Engineer: The target is HslU (LapA), the ATP-binding subunit of the Hsl protease from Pseudomonas, possibly just one domain of it. The site spans helices and neighbouring loops, and the binder is an antibody Fv.

Target sequence: MSKIASPVSQARDSYELVGRRIQRLIAAPGVQKVQVVTVARNDDESPEAWQQVLQEIEDTSGVRMERLESGAVRIGWREYCEA

Starting design: VH: DVQLQESGPSLVKPSQTLSLTCSVTGDLIDSQFWSWIRKFPGNRLEYMGYVFFKIFEYYNPSLKSRISITRDTSKNQYYLDLNSVTTEDTATYYCANINRGYWGQGTLVTVSA VL: DIVLTQSPATLSVTPGNSVSLSCRASQSIDDFLHWYQQKSHESPRLLIKFASELQSGIPSRFSGSGSGTDFTLSINSVETEDFGMYFCQQAYSSTHTFGGGTKLEIK

Predicted structure:
């Protein structure tokens, strides 16, 4: 019997999926060296989860976020923002 | 100048939770990787995990659900909680910003009955 | 986990001579390797980052080389203040790992 998650549980799972993927990208050692990364939503990711994760990152002090015409987002911090 | 200082108990009993505080001065903790590392007797170093940004944390899988790293930006502090400790958790604990080369002085925590 | 093997375990040297310390990784880690010095009762001190980049404030007699799996820390004309432990650390994976260390001691 398959488990059907509640709407709140599905939203939380979608949020955590997007968050973990972005965390992996930001934590890459090359990205940490330059302190800027460009990310885009995967087709299988919830647009609502995507926006929620981006909003929470943008609320972090010292972060600059630029939304590009392609739909991708450039996230910069520390040295990138202070340059 | 960036300075990191560990604080907390030096003796913890088995099965208890080890709780440490890292106080940071000279930089804000909100937008960099802030880590805990421990050094066992015999000079073996183990990376425990980090906090980054407002919402990200990472834990070494070897510590599984025993570890929690949290932060309080209003105090510019971050914290280590390690649950259900055993004598094998006896080590010197460091807080660090590894990417910038900033380390605290380290605090020895002994787990003993 | 990525295993880092440092050799030799102990290296005895007369001040003024030059030495090389080895760190080998169990898989390629590109250039994501850092070198630390730790003296007794002190915290680790970052010397070299990304295999070859000298950290600000570190004397130029320290240098690093290598990529992939084989890395070397070189100290040209060792000074008495250089004695202590040296560790390599990989930052290729999120679970960073450290080598077992090389003790540099006076001959």
């Amino acid at each position: 019997m398959s488990k059907i998650a509640s709407p709140v549980s599905q939203a939380r799972d979608s949020y955590e999926l997007v968050g973990r993927r972005i965390q992996r990208l930001i934590a890459a050692p090359g990205v940490q060296k330059v302190q800027v990364v460009t990310v885009a939503r995967n087709d299988d990711e919830s647009p609502e989860a995507w926006q929620q994760v981006l909003q929470e990152i943008e609320d972090t002090s010292g972060v600059r976020m630029e939304r590009l015409e392609s739909g991708a987002v450039r996230i910069g911090w520390r040295e990138y923002c202070e340059a | 100048d960036v300075q990191l200082q560990e604080s907390g108990p030096s003796l913890v009993k088995p099965s208890q939770t080890l709780s440490l505080t890292c106080s940071v001065t000279g930089d804000l903790i909100d937008s960099q990787f802030w880590s805990w590392i421990r050094k066992f007797p015999g000079n073996r170093l183990e990376y425990m995990g980090y906090v980054f940004f407002k919402i990200f944390e990472y834990y070494n899988p070897s510590l599984k659900s025993r570890i929690s790293i949290t932060r309080d930006t209003s105090k510019n502090q971050y914290y280590l909680d390690l649950n259900s400790v055993t004598t094998e958790d006896t080590a010197t604990y460091y807080c660090a910003n590894i990417n910038r080369g900033y380390w605290g002085q380290g605090t020895l925590v002994t787990v003993s009955a | 986990d990525i295993v880092l093997t440092q050799s030799p375990a102990t290296l005895s040297v007369t001040p003024g001579n030059s030495v090389s310390l080895s760190c080998r990784a169990s898989q390629s880690i590109d250039d994501f390797l850092h070198w630390y010095q730790q003296k007794s009762h002190e915290s680790p001190r970052l010397l070299i980052k990304f295999a070859s980049e000298l950290q600000s404030g570190i004397p130029s007699r320290f240098s690093g080389s290598g990529s992939g799996t084989d890395f070397t820390l070189s100290i040209n004309s060792v000074e008495t203040e250089d004695f202590g432990m040296y560790f390599c650390q990989q930052a290729y994976s999120s679970t960073h790992t450290f080598g077992g260390g090389t003790k540099l001691e006076i001959k």

Analyst: Every structure and binding effect discussed here is computed, not measured. HC and LC mark the binder's heavy and light chains, each numbered sequentially. Each mutant is built on and compared with the reference, the best design so far.

Engineer: What does HC S31V do? The serine rests against target R78.

Analyst: It is predicted to impair binding. Valine touches target G62, V63 and W77 as well as R78, so more contact does not help. Its branched side chain may crowd these loops.

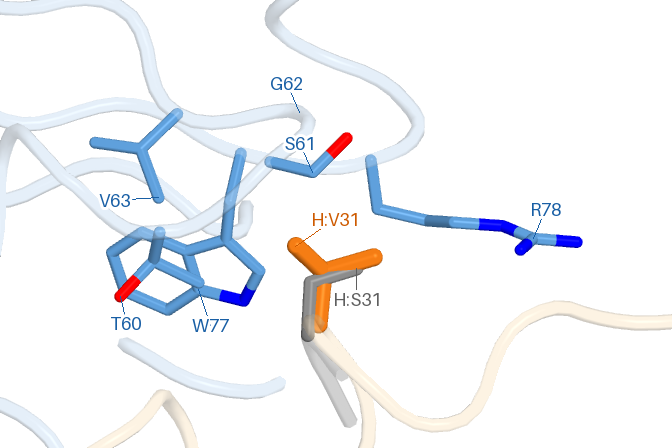
HC S31V, with the old side chain gray, the new one orange, and target residues including G62, V63, W77 and R78 blue. These views use one predicted model apiece and draw its polar contacts as dashes; only those that persist from model to model count as bonds in the text.

Engineer: HC F56 lies against target G19, Q23 and I57. How does F56A fare?

Analyst: The mutant is a far poorer predicted binder and cannot be placed reliably on the target. Glycine leaves room on a helix surface, which a ring probably fills and alanine cannot.

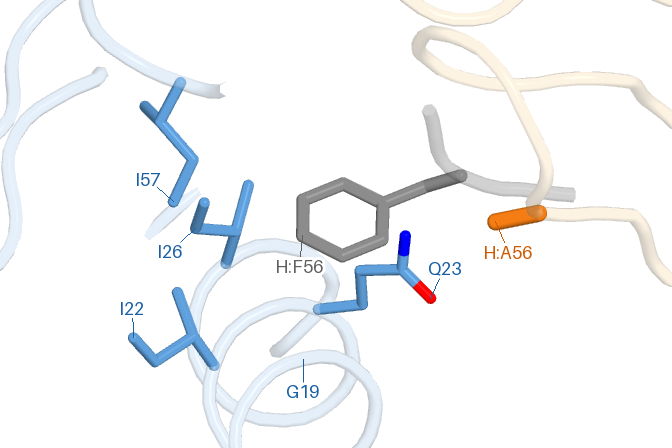
HC F56A with target G19, I22, Q23, I26 and I57.

Engineer: And HC L28Y, where leucine has no consistent target contact?

Analyst: Predicted binding is essentially unchanged. Tyrosine finds no lasting partner either, which likely explains it, and leucine stays.

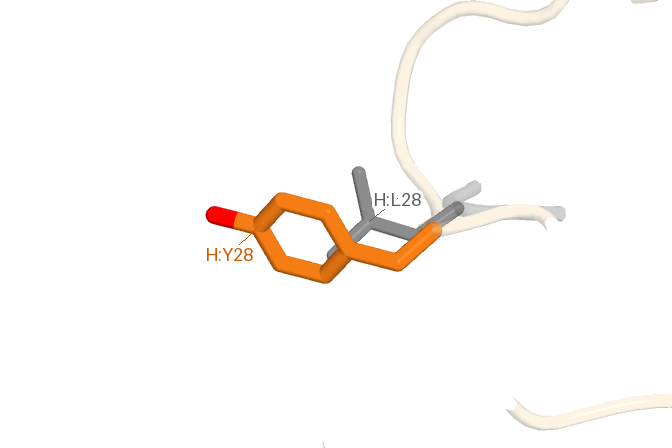
HC L28Y, with no target residue near enough to draw.

Engineer: Consider HC S31A, F53Y and F56V together. HC S31 meets target R78; HC F53 meets target I26, I57, T60, V63 and W77; HC F56 covers target G19, Q23 and I57.

Analyst: This mutant is far inferior by the score, with no dependable bound structure. Losing the HC F56 ring may suffice, and tyrosine's hydroxyl may suit a largely nonpolar pocket poorly, but the effects cannot be separated.

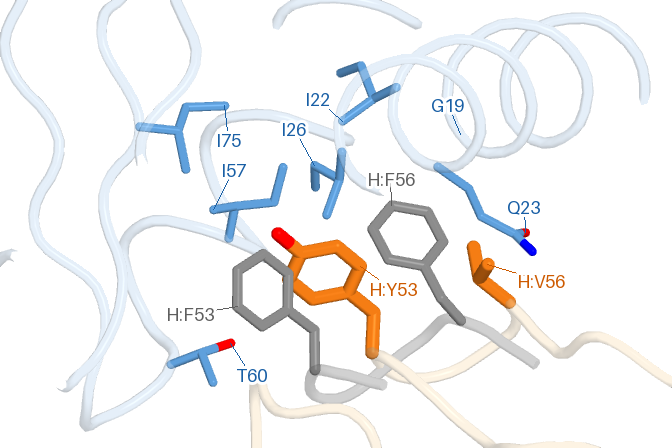
HC F53Y and F56V with target G19, Q23, I26, I57 and T60.

Engineer: What about HC F56H, at that same contact with target G19, Q23 and I57?

Analyst: It is predicted to impair binding severely, and the placement is again uncertain. A smaller, more polar ring apparently cannot replace phenylalanine's hydrophobic surface.

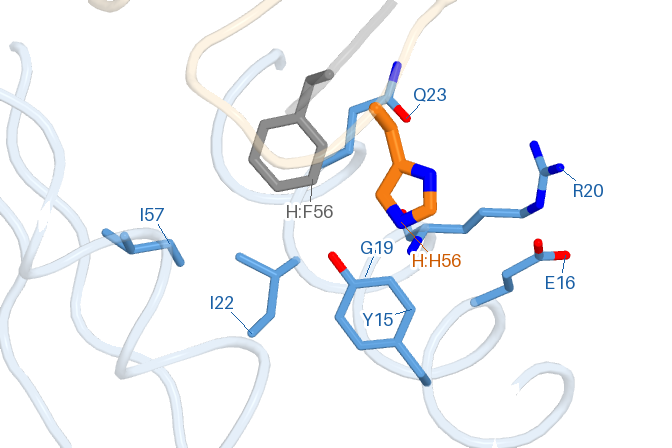
HC F56H with target Y15, G19, I22, Q23 and I57.

Engineer: LC D31 has no regular partner on the target. What comes of D31E?

Analyst: It gives a better predicted binder and becomes the reference. Glutamate forms a salt bridge with target K33, probably because the extra methylene brings its charge within reach. Elsewhere, HC K54 gains packing against target T60.

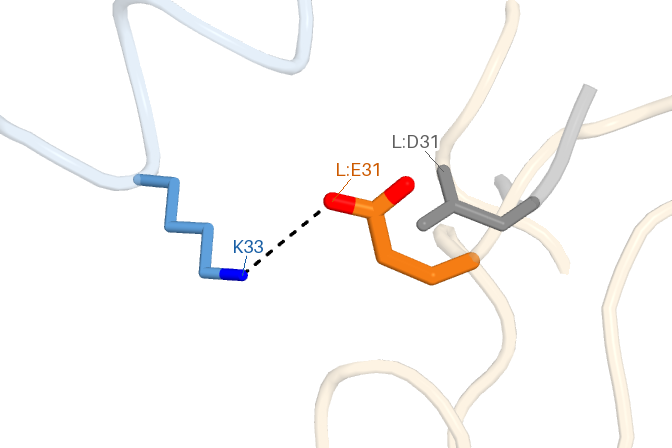
LC D31E with target K33.

Engineer: LC E53 also forms a salt bridge with target K33. How does E53Q compare?

Analyst: It is about level by the score and is not kept. Glutamine only grazes target K33, but LC E31 may supply enough charge pairing.

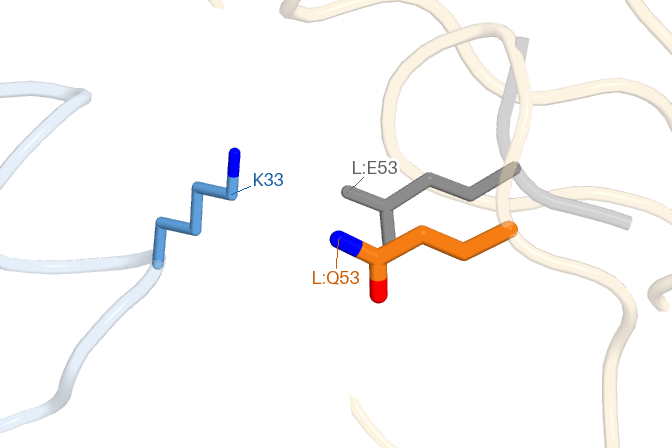
LC E53Q with target K33.

Engineer: And LC F32W, where phenylalanine sits on target P29 and G30?

Analyst: Predicted binding hardly moves, so the reference stands. Tryptophan keeps those contacts and adds target K33, but LC E31 loses its salt bridge to that lysine. The gain and loss may cancel.

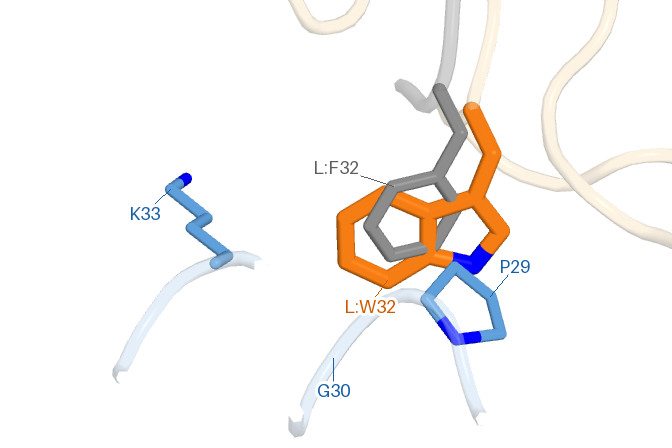
LC F32W with target P29, G30 and K33.

Engineer: HC F33 leans on target Q32. What does F33M do?

Analyst: It is predicted to improve binding and joins LC D31E in the reference. Methionine also leans on target Q32, so the contacts do not explain the gain. A flexible chain may simply fit more easily.

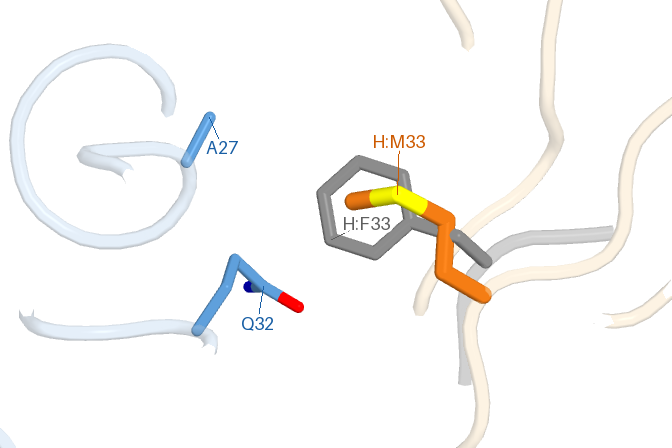
HC F33M with target A27 and Q32.

Engineer: Take HC Y50F with LC F32R and F50L. HC Y50 hydrogen-bonds to target Q23, LC F32 covers target P29 and G30, and LC F50 lies against target K33.

Analyst: That is a much poorer predicted binder, with no trustworthy placement. It removes a hydroxyl and both LC rings, and adds positive charge near target K33. Any of these could contribute.

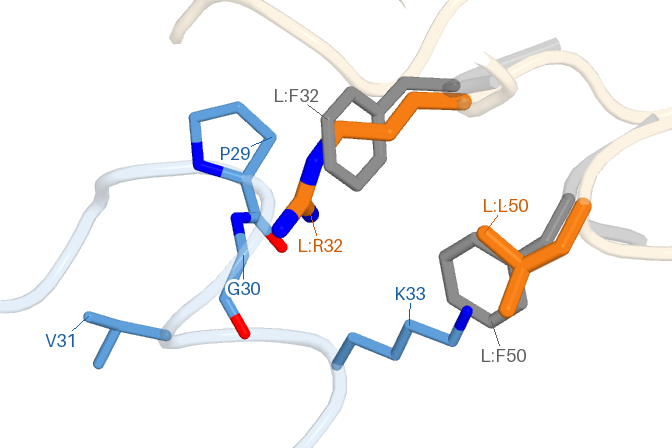
LC F32R and F50L, overlaid on the reference's pose, with target P29, G30, V31 and K33.

Engineer: How about LC Y92F? The tyrosine just brushes target P29.

Analyst: The mutant is comparable by the score and is not adopted. Phenylalanine makes the same faint contact, suggesting that the hydroxyl contributes little.

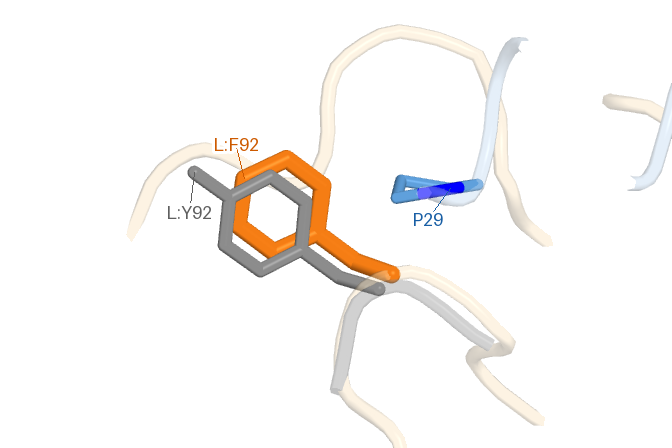
LC Y92F with target P29.

Engineer: HC K54 has a backbone hydrogen bond with target T60. What changes with K54R?

Analyst: It is an equivalent predicted binder, and lysine stays. Arginine keeps the bond and packs against target D59 and T60, while HC D30 gains a hydrogen bond to the backbone of target S61. With the charge conserved, these additions seem to matter little.

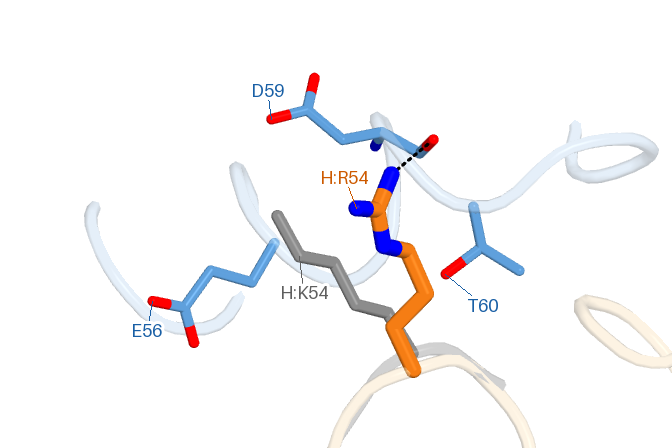
HC K54R with target E56, D59 and T60.

Engineer: What about HC Y50F alone, at the hydrogen bond to target Q23?

Analyst: It is inferior by the score. Phenylalanine scarcely reaches target Q23, so this hydroxyl probably does matter. The drop is smaller than for the combination with LC F32R and F50L, implying that one or both added harm.

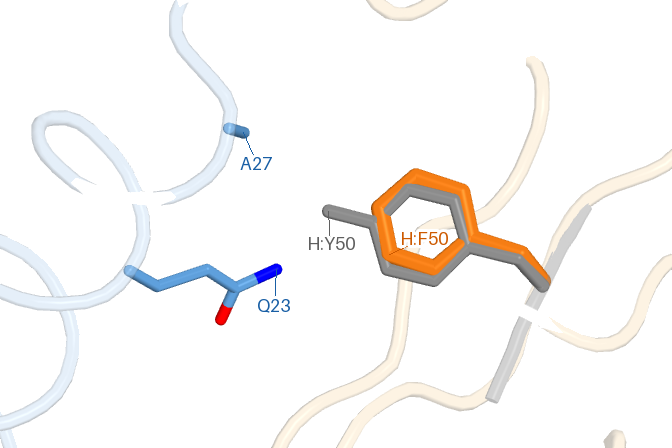
HC Y50F with target Q23 and A27.

Engineer: Now HC Q32D, I98L and N99K. HC Q32 rests on target R78, HC I98 has no stable target contact, and HC N99 hydrogen-bonds to target Q32.

Analyst: Together they are predicted to improve binding, and all enter the reference. HC D32 still rests on target R78, adding a salt bridge to it and a hydrogen bond to target Q35. HC L98 stays off the target. HC K99 lies along target Q32, K33 and Q35, hydrogen-bonds to the K33 backbone and forms a salt bridge with target E79.

HC S31 also gains a backbone hydrogen bond with target W77, and HC M33 reaches target A27. Complementary charges are a plausible cause, though no single edit can take the credit.

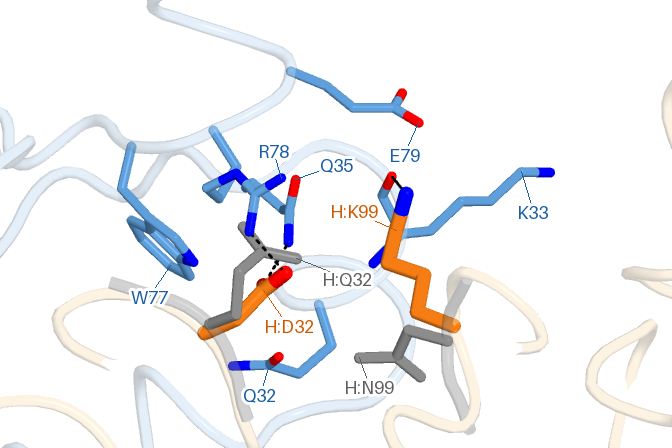
HC N99K and Q32D with target Q32, K33, Q35, R78 and E79.

Engineer: HC E57 makes a backbone hydrogen bond with target Q23. Does E57Q matter?

Analyst: Predicted binding stays about the same, and glutamate remains. The bond survives, as expected of a backbone interaction. HC K54 loses a salt bridge with target D59, apparently at little cost.

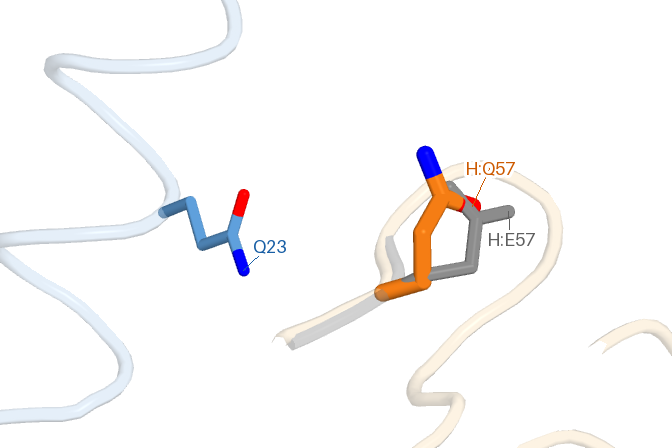
HC E57Q with target Q23.

Engineer: And HC F56L, E57H and K99T together? HC F56 covers target G19, I22, Q23 and I57, HC E57 has that backbone bond, and HC K99 engages target Q32, K33, Q35 and E79.

Analyst: By the score, the mutant is greatly inferior. Histidine keeps the backbone bond, but leucine touches only target Q23 and threonine merely skims target Q35. HC S31 loses its bond with target W77, and HC K54 its links to target D59 and T60, although HC L28 gains a backbone hydrogen bond with target R78. Lost packing and charge pairing probably explain the drop, with each edit's share unknown.

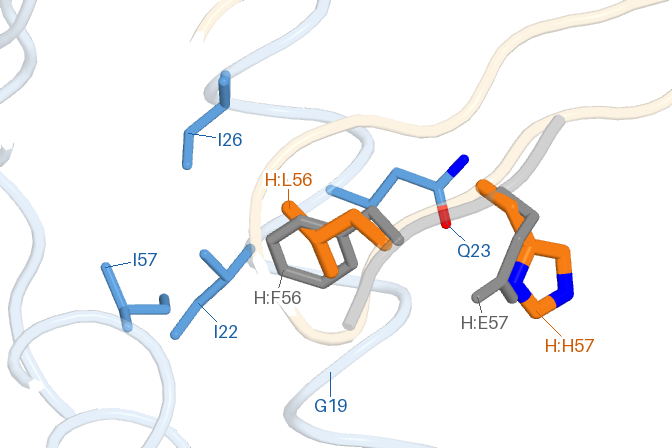
HC F56L and E57H with target G19, I22, Q23, I26 and I57.

Engineer: Which design is best overall?

Analyst: The reference carrying LC D31E and HC Q32D, F33M, I98L and N99K. It is a far better predicted binder than the start, and its interface is modelled with confidence.

Final design: VH: DVQLQESGPSLVKPSQTLSLTCSVTGDLIDSDMWSWIRKFPGNRLEYMGYVFFKIFEYYNPSLKSRISITRDTSKNQYYLDLNSVTTEDTATYYCANLKRGYWGQGTLVTVSA VL: DIVLTQSPATLSVTPGNSVSLSCRASQSIDEFLHWYQQKSHESPRLLIKFASELQSGIPSRFSGSGSGTDFTLSINSVETEDFGMYFCQQAYSSTHTFGGGTKLEIK

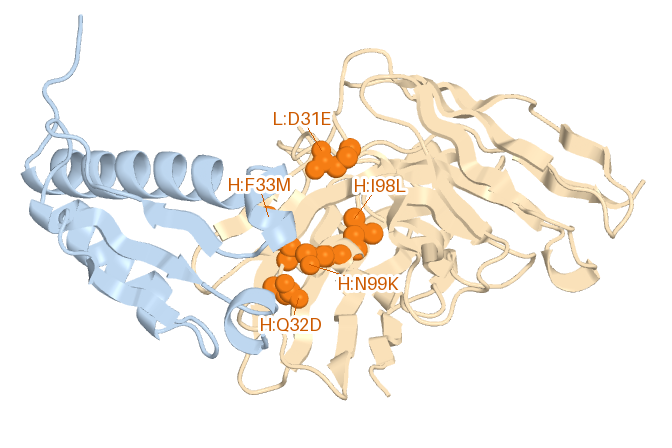
The whole final complex, with the target pale blue, the binder pale orange and side chains that differ from the start as orange spheres.

Engineer: What does this target want from a binder?

Analyst: The predictions favor an aromatic core in the second HC binding loop: HC F52 and F53 against target I26 and W77, and HC F56 over target G19, I22 and I57. Beside them, the HC Y50 hydroxyl bonds to target Q23. Methionine is preferred to phenylalanine at HC 33, while LC F32 and F50 cover target P29, G30 and K33.

Around that core, they favor matching charges with enough reach: LC E31 for target K33 and, supported only as a group with HC L98, HC D32 for target R78 and HC K99 for target E79. They argue against smaller or more polar residues at HC 56, valine at HC 31 and removing the HC Y50 hydroxyl. Extra contacts alone do not ensure better predicted binding.